# Side-chain changes in a minibinder against a bacterial ABC transporter domain

The target is a bacterial ABC transporter domain-containing protein, and the sequence used may represent only one domain of it. The site is a largely helical surface, with some adjoining loops, that mixes hydrophobic and charged side chains.

Target sequence: MLEVRDVAKRFGGLAALDGCSLALEAGQVTGLIGPNGAGKSTLLNVMTGLVRADQGSVLFEGRDVTAVSAHRFPTLGMARTFQIVRELGSLTVFENLLLAPRLQTGEGVVASIFSRRKWWAQESGNAQKAKVLLERVGLFQLADHPSGGLSGGQKKLLDLARALLLEPKLILLDEPGAGVAPPLKLEMIRLIRELKAEGVSFGLVEHDMHFVGELCDHVHVMAEGKRLVSGTFDEVSKDRRVVEAYLGVAA

The starting design is a 67-residue minibinder that faces this site with two helices.

Starting sequence: MTEEDKERLKEMEEDLEFAAGYVELLEKLVSESDDEFYKRALKKAKERYRKLKKEYEKFKKEVEEKQ

Folding the sequences together gives this model.
Amino acid sequence: MLEVRDVAKRFGGLAALDGCSLALEAGQVTGLIGPNGAGKSTLLNVMTGLVRADQGSVLFEGRDVTAVSAHRFPTLGMARTFQIVRELGSLTVFENLLLAPRLQTGEGVVASIFSRRKWWAQESGNAQKAKVLLERVGLFQLADHPSGGLSGGQKKLLDLARALLLEPKLILLDEPGAGVAPPLKLEMIRLIRELKAEGVSFGLVEHDMHFVGELCDHVHVMAEGKRLVSGTFDEVSKDRRVVEAYLGVAA
Amino acid sequence: MTEEDKERLKEMEEDLEFAAGYVELLEKLVSESDDEFYKRALKKAKERYRKLKKEYEKFKKEVEEKQ
């Protein structure tokens, strides 16, 4: 589904990625785990066109997308969740969801969105889908409430609904379980399993090992800007190299 | 009138334009479907538009009275 080949990225003197190669397979939930500073967030940004790799390539469904800008990725079938910005928190939950195509394409400069009245005419075709998605993520009763008033977990469910509105083949999630209360975390797990059964593929960056163990079919462990080891969660959790990377001890 | 006042007026005008567009969208959806969900959303959107418009007109009057 999605593959990165020998990807390198430096920020000043820091090699955030240093020859990273891995794949997210179709029909799977793939986890990206590793210690802080391993390059997980940078890799996610490269995969989604938010950051251009200095070296290497990114392929989506066999197509080289290395130079493709983030705003075009939804048209290829890839979506990523984004946190609700403060400026959008005064919009209702339904309004926020309807703006999802603009936010995913990098047209998310808040002033630009608000000043372009014609964008609503383009969004009318998605209204019924958005309504159904609010029911699906459990936010239907809050549709007319300010989105800024949602709990952290509810905001993550709205983020997932915004990605789903684009009808993606692949959803990339950045720490979906972080700061989420256990009941909502279980709801997110159930929903992701349902979506996977419907044919949606997932890549998720996580440090919550319960979340990873419950959801991921395959796991890539990153360290020092590279892929260290891959396998099932059980296999990688027992690997001595993984334990040493989290403790900061070189093998 | 200060440059800060001019910028705030412009921002309020943009907010009104955005809110009016949402009302128009919901009016269209209500006319096409007669759906109670869209009707409730429309009622709330109109209330928000009226509130924003009142705040804008009040601020504009205050700024114009300052010359």

Nothing here is measured in a laboratory; structures and outcomes alike are computed. Each trial modifies the template, meaning the best design so far, and is compared with it. Changes are always in the binder, and every residue cited from position 90 upward belongs to the target.

## 1. Asp15→Glu/Leu25→Tyr

The Asp15→Glu/Leu25→Tyr change seems to help predicted binding. In the binder's first helix, Leu25 lies against the target's Trp120 and Ser124. Tyrosine keeps Trp120 and trades Ser124 for Leu98 and Glu123, while the binder's Tyr38 loses touch with Phe94. Position 15 makes no lasting contact in either form, so the broad ring at 25 is the likelier cause, although it is not tested alone. Both changes enter the template.

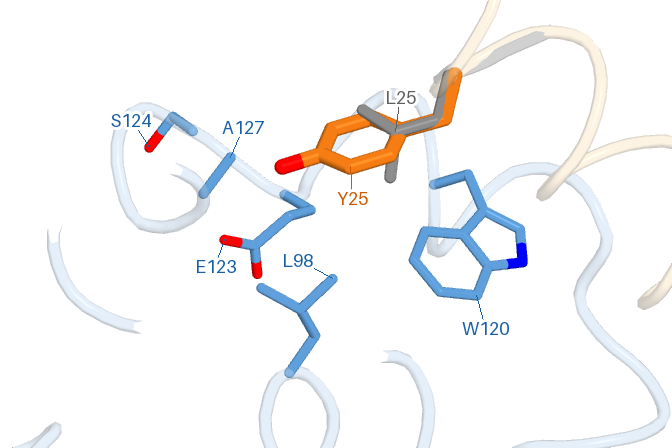
Leu25→Tyr near Leu98, Trp120 and Glu123, with the old side chain gray, the new one orange and target residues blue. Dashes in these pictures mark polar contacts in a single prediction; the text goes by what most predictions agree on, which may be fewer bonds.

## 2. Phe18→Tyr

Should Phe18→Tyr be adopted, the target is expected to be held about as tightly. Phe18, in the first helix, nestles among the target's Leu91, Leu99, Ile113, Phe114 and Trp120, and forms a backbone hydrogen bond with Trp120. Tyrosine retains only the packing with Leu91 and Trp120 but hydrogen-bonds to Glu95, which may offset the losses. The template keeps Phe18.

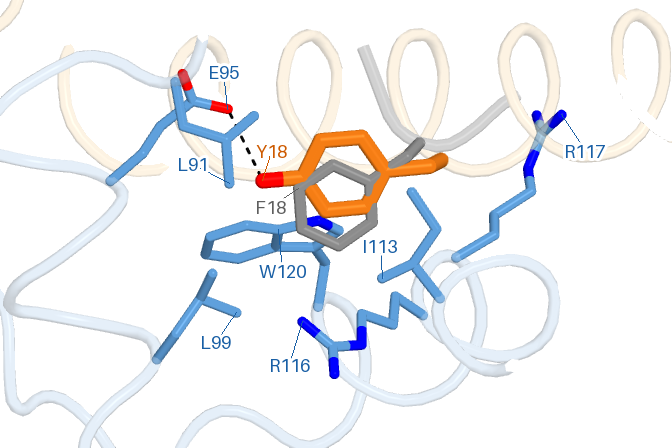
Phe18→Tyr among the target's Leu91, Glu95, Leu99, Ile113 and Trp120.

## 3. Tyr25→Phe/Tyr38→Ser

As a variant of the template, Tyr25→Phe/Tyr38→Ser is a weaker predicted binder. Phe25 preserves the tyrosine's contacts and adds Ser124. In the second helix, Ser38 gives up packing with Ala127 and hydrogen bonds to the backbone and side chain of Gln128, bonding to Lys131 instead. Shortening residue 38 is thus the more plausible cost, and new contacts elsewhere with Phe94 and Asp144 do not repay it. The template stands.

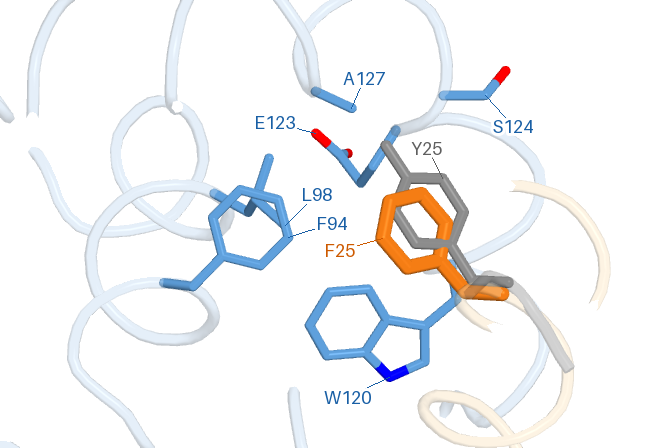
Tyr25→Phe beside the target's Leu98, Trp120, Glu123 and Ser124.

## 4. Asp35→Phe/Phe37→Tyr

As a result of Asp35→Phe/Phe37→Tyr, predicted affinity falls sharply, and the variant cannot be placed reliably on the target. In the template, Asp35 in the binder's loop forms a salt bridge with Lys131, while Phe37 in the second helix sits among Phe94, Lys131, Phe140 and Ala143. Removing the charge or adding a hydroxyl in this mostly nonpolar patch could each be responsible. Neither change is kept.

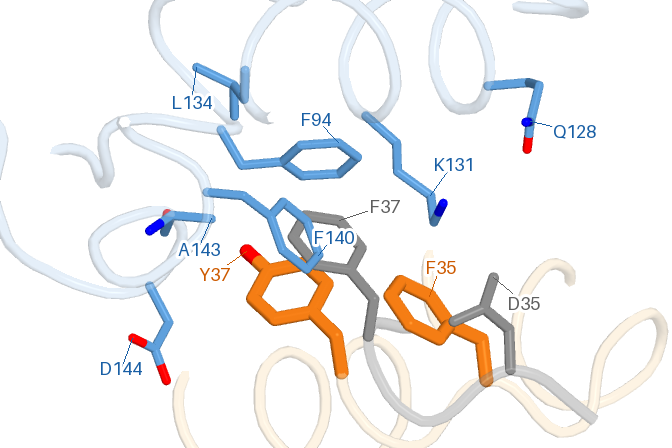
Asp35→Phe/Phe37→Tyr with the target's Phe94, Lys131, Phe140 and Ala143.

## 5. Glu14→Ile/Glu17→Phe

The Glu14→Ile/Glu17→Phe variant is predicted to bind far less tightly than the template. The two first-helix glutamates rest against Ser115 and Arg117, respectively. Both replacements turn to Ile113, and Phe17 also meets Arg116, while the binder's Phe18 loses Phe114 and Trp120, backbone hydrogen bond included. The new hydrophobic groups may draw the helix away from its original seating. The pair is discarded.

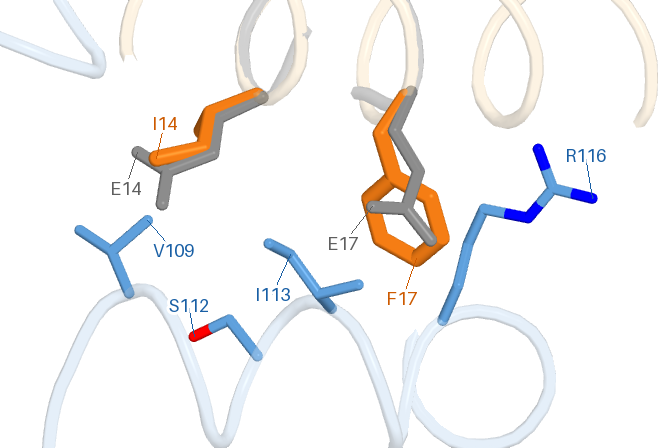
Glu14→Ile/Glu17→Phe near the target's Ile113 and Arg116, with the old binder laid onto the new pose.

## 6. Leu29→Met

The Leu29→Met change appears to hurt computed binding. Both side chains touch the target's Ala127 from the first helix, and the binder's Tyr38 even regains Phe94, so the contacts do not explain the decline. Leu29 stays.

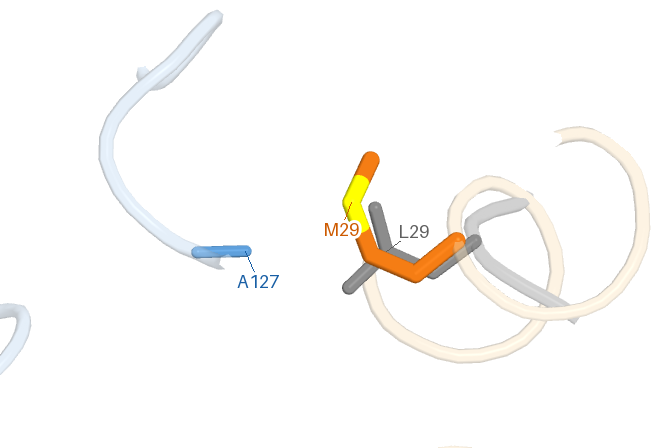
Leu29→Met opposite the target's Ala127.

## 7. Glu17→Asp/Tyr25→Arg

Should Glu17→Asp/Tyr25→Arg be adopted, the target is predicted to be held more weakly. The shorter Asp17 no longer reaches Arg117. Arg25 keeps Trp120 and forms a salt bridge with Glu123, but loses Leu98. An ion pair may be a poor substitute for aromatic packing here, though position 17 could share the blame. The template is unchanged.

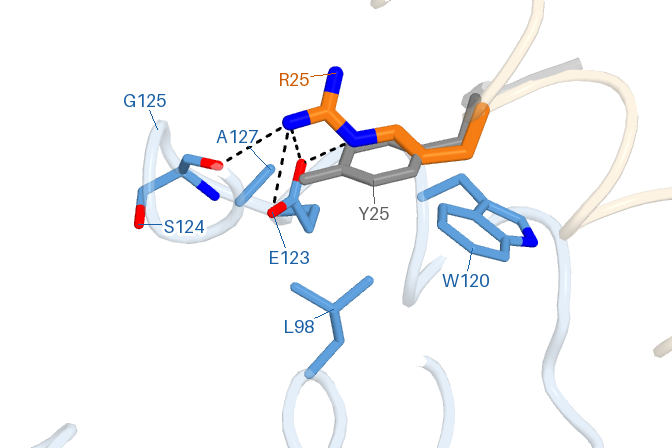
Tyr25→Arg near the target's Leu98, Trp120 and Glu123.

## 8. Ala41→Asn

As a variant of the template, Ala41→Asn is a stronger predicted binder. Ala41, in the second helix, only grazes Asp144, whereas asparagine fits against both Asp144 and Phe94. Its neighbours in the binder also engage: Tyr38 recovers Phe94, and Arg40 meets Asp144 and hydrogen-bonds to the backbone of Phe140. A modestly larger, polar side chain seems to fill a gap between an aromatic ring and an acid. Asn41 joins the template.

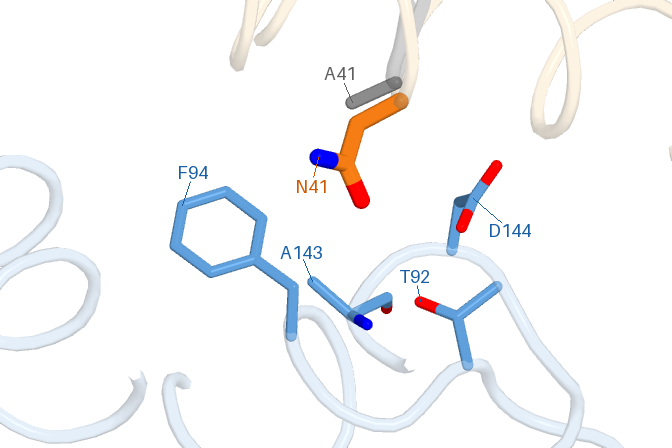
Ala41→Asn with the target's Phe94, Ala143 and Asp144.

## 9. Phe18→Pro/Leu29→Phe

With Phe18→Pro/Leu29→Phe, computed affinity drops steeply. Pro18 keeps the backbone hydrogen bond to Trp120 but exchanges the whole hydrophobic cluster for a contact with Arg116, and the binder's Glu14 leaves Ser115. Phe29 still touches Ala127. Losing the ring at 18 is the probable main cost, and proline may also distort the helix, but a contribution from Phe29 cannot be excluded. Both are set aside.

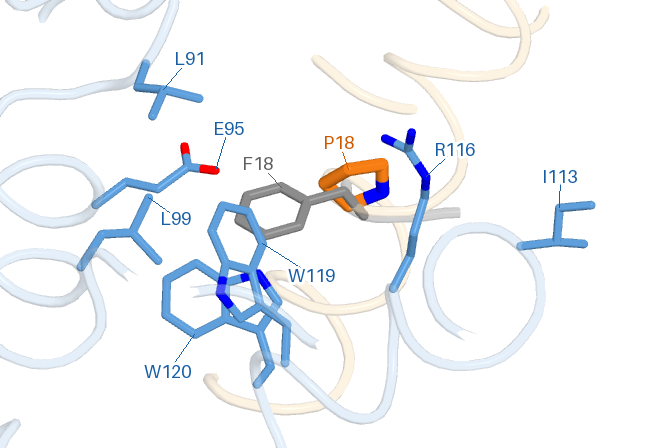
Phe18→Pro among the target's Leu91, Leu99, Ile113, Arg116 and Trp120.

## 10. Tyr25→Arg/Phe37→Asp

The Tyr25→Arg/Phe37→Asp variant is expected to bind far less tightly, and no trustworthy arrangement of the complex emerges. It removes the ring lying against Trp120 and Glu123 and substitutes an acid for the ring beside Phe94 and Phe140. Since Arg25 is compatible with a defined complex in trial 7, suspicion falls mainly on the charge at 37. The template stands.

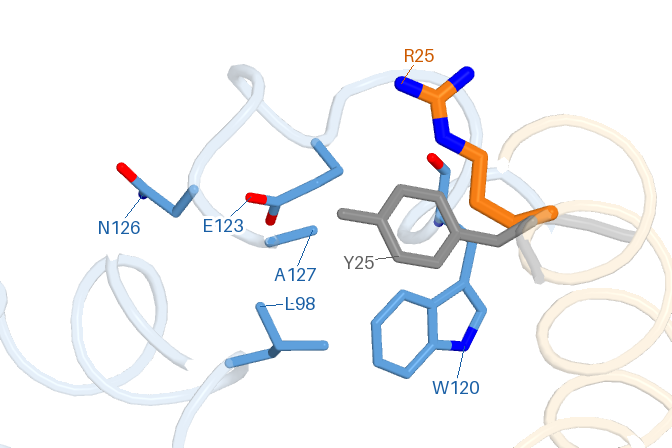
Tyr25→Arg near the target's Leu98, Trp120 and Glu123, with the variant laid onto the earlier design's pose.

## 11. Phe18→Gln/Arg40→Glu

The Phe18→Gln/Arg40→Glu change seems to weaken predicted binding. Of the hydrophobic cluster, Gln18 retains only Leu91. In the second helix, Glu40 forfeits arginine's salt bridge with Asp144 and its bond to the Phe140 backbone, placing a negative charge near Asp144 instead. The binder's Glu14 and Asn41 also lose Ser115 and Asp144, respectively. Lost packing and repulsion are both credible causes, and neither change is retained.

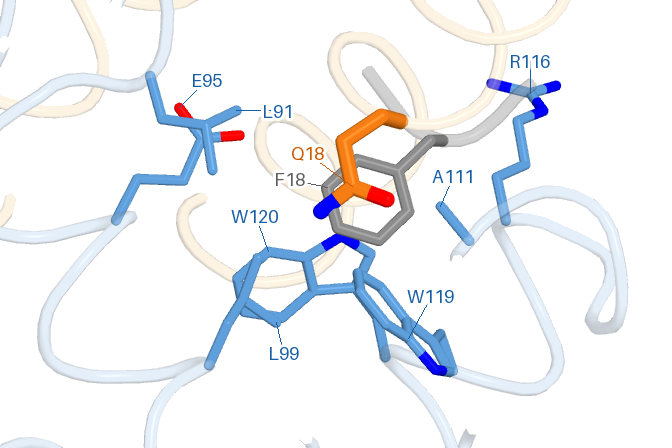
Phe18→Gln with the target's Leu91, Glu95, Leu99 and Trp120.

## 12. Phe18→Tyr

Should Phe18→Tyr be adopted now that Asn41 is present, the modelled grip on the target stays about the same. Tyrosine contacts Leu91, Ile113, Phe114 and Trp120 and again hydrogen-bonds to Glu95, but lacks Leu99 and the backbone bond to Trp120. As in trial 2, the exchange looks even, and Phe18 remains.

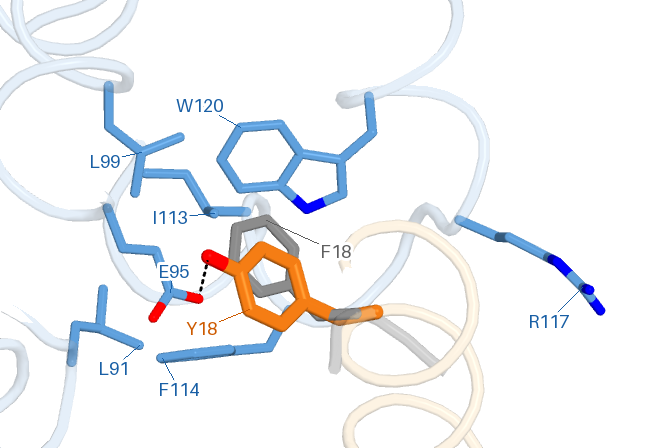
Phe18→Tyr amid the target's Leu91, Glu95, Ile113, Phe114 and Trp120.

## 13. Glu14→Ala

As a variant of the template, Glu14→Ala is predicted to be about equally effective. Alanine gives up the contact with Ser115 and makes no other, which suggests that this contact contributes little. The template keeps Glu14.

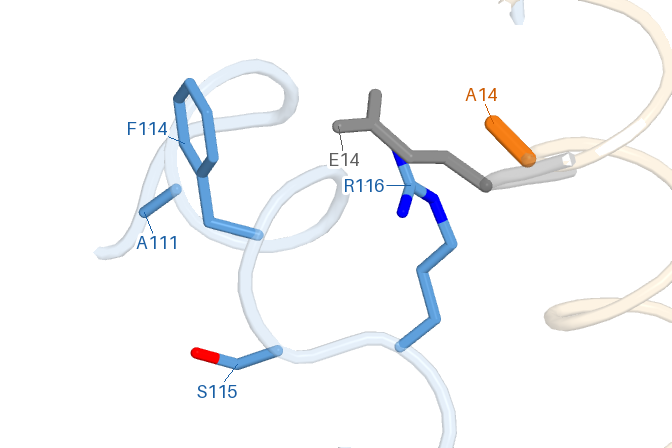
Glu14→Ala near the target's Phe114, Ser115 and Arg116.

## 14. Ala20→Leu/Lys44→Ala

As a result of Ala20→Leu/Lys44→Ala, predicted affinity increases. In the first helix, Leu20 brushes Arg117, where alanine makes no persistent contact. In the second, Ala44 lies against Asp144 just as lysine does. These small differences do not explain the gain. Alanine may favor the helix or relieve crowding, but neither change can be credited alone. Both are carried forward.

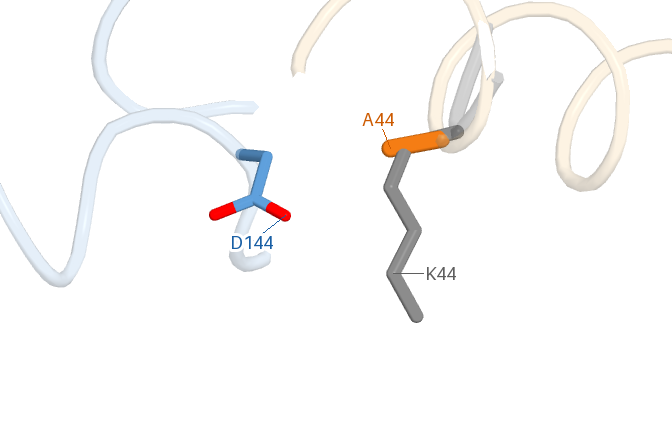
Lys44→Ala beside the target's Asp144.

## 15. Tyr22→Glu/Phe37→His

The Tyr22→Glu/Phe37→His variant is predicted to bind far more weakly, with no dependable position on the target. In the template's first helix, Tyr22 lies against Glu95 and Trp120 and hydrogen-bonds to the Glu95 backbone. Glutamate would bring a like charge toward Glu95, while His37 would offer Phe94 and Phe140 a smaller, more polar ring. Either could undermine the interface, and both are dropped.

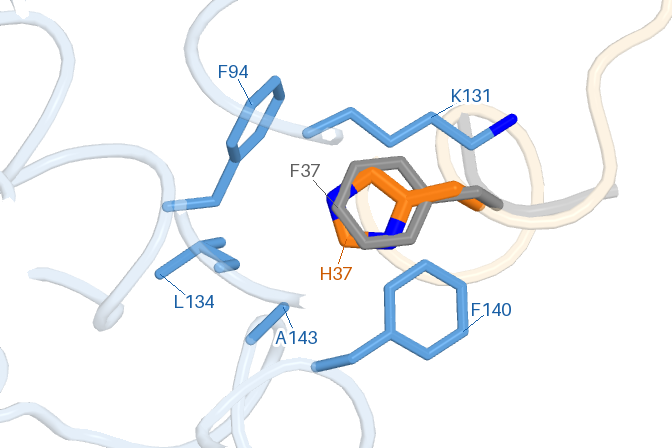
Phe37→His near the target's Phe94, Lys131, Phe140 and Ala143, with the variant laid onto the earlier design's pose.

## 16. Asp35→Trp/Ala44→His

The Asp35→Trp/Ala44→His change appears to hurt predicted binding severely. Trp35 leans on Gln128 and Lys131 in place of the salt bridge, and the binder's Tyr38 loses Phe94 and its hydrogen bonds to Gln128. New interactions of His44 with Asp144 and of Glu17 with Arg117 do not compensate. The bulky loop residue may dislodge Tyr38, although its effect is not isolated. The template is retained.

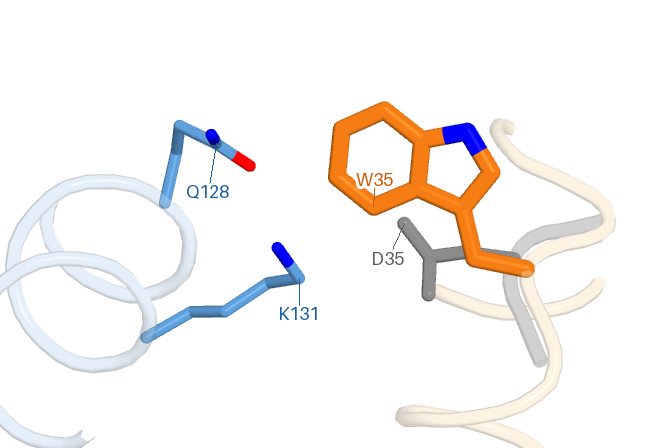
Asp35→Trp against the target's Gln128 and Lys131.

## 17. Glu14→His/Phe18→Tyr

Should Glu14→His/Phe18→Tyr be adopted, the target is expected to be held less tightly. His14 leaves Ser115 and merely skims Phe114. Tyr18 gains Leu91 but loses Leu99, Ile113 and the backbone bond to Trp120, this time without bonding to Glu95, and the binder's Tyr25 loses Leu98. Because Tyr18 and Ala14 are each neutral on earlier templates, histidine or the combination may be responsible. Neither is adopted.

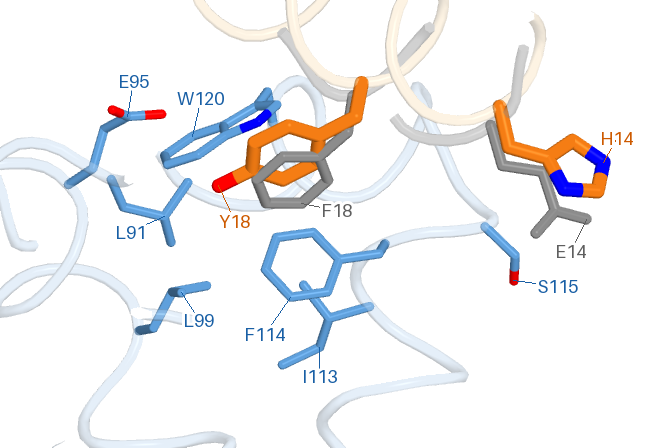
Glu14→His/Phe18→Tyr with the target's Leu99, Ile113, Phe114, Ser115 and Trp120.

## What the predictions favor

The best design is the template from trial 14, carrying Asp15→Glu/Ala20→Leu/Leu25→Tyr/Ala41→Asn/Lys44→Ala. Its predicted binding is far better than that of the starting design, and its interface is modelled with confidence.

Final sequence: MTEEDKERLKEMEEELEFALGYVEYLEKLVSESDDEFYKRNLKAAKERYRKLKKEYEKFKKEVEEKQ

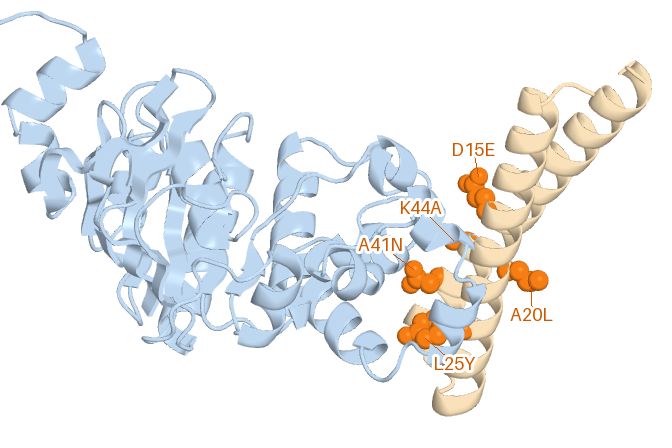
The final complex, with the target pale blue, the binder pale orange and side chains that differ from the start as orange spheres.

The predictions favor aromatic side chains over two hydrophobic regions of the target. Around Trp120, the binder's first helix supplies Phe18, for which tyrosine alone is an even substitute, together with Tyr22 and Tyr25. Leucine is preferred to methionine at 29. Around Phe94, the second helix supplies Phe37, Tyr38, which also bonds to Gln128, and the compact, polar Asn41. Every variant that replaces Phe37 loses a reliable pose, although each carries a second change.

Complementary charges border these regions: the binder's Glu24, Asp35, Arg40 and Arg48 pair with the target's Arg117, Lys131, Asp144 and Glu95, respectively. Glu14 is dispensable, and alanine suffices at 44 alongside Leu20.

On evidence drawn mostly from paired changes, the predictions argue against replacing the aromatic anchors with small or charged residues, proline at 18, a bulky ring at 35, an acid facing Asp144, and hydrophobic groups at 14 and 17 together.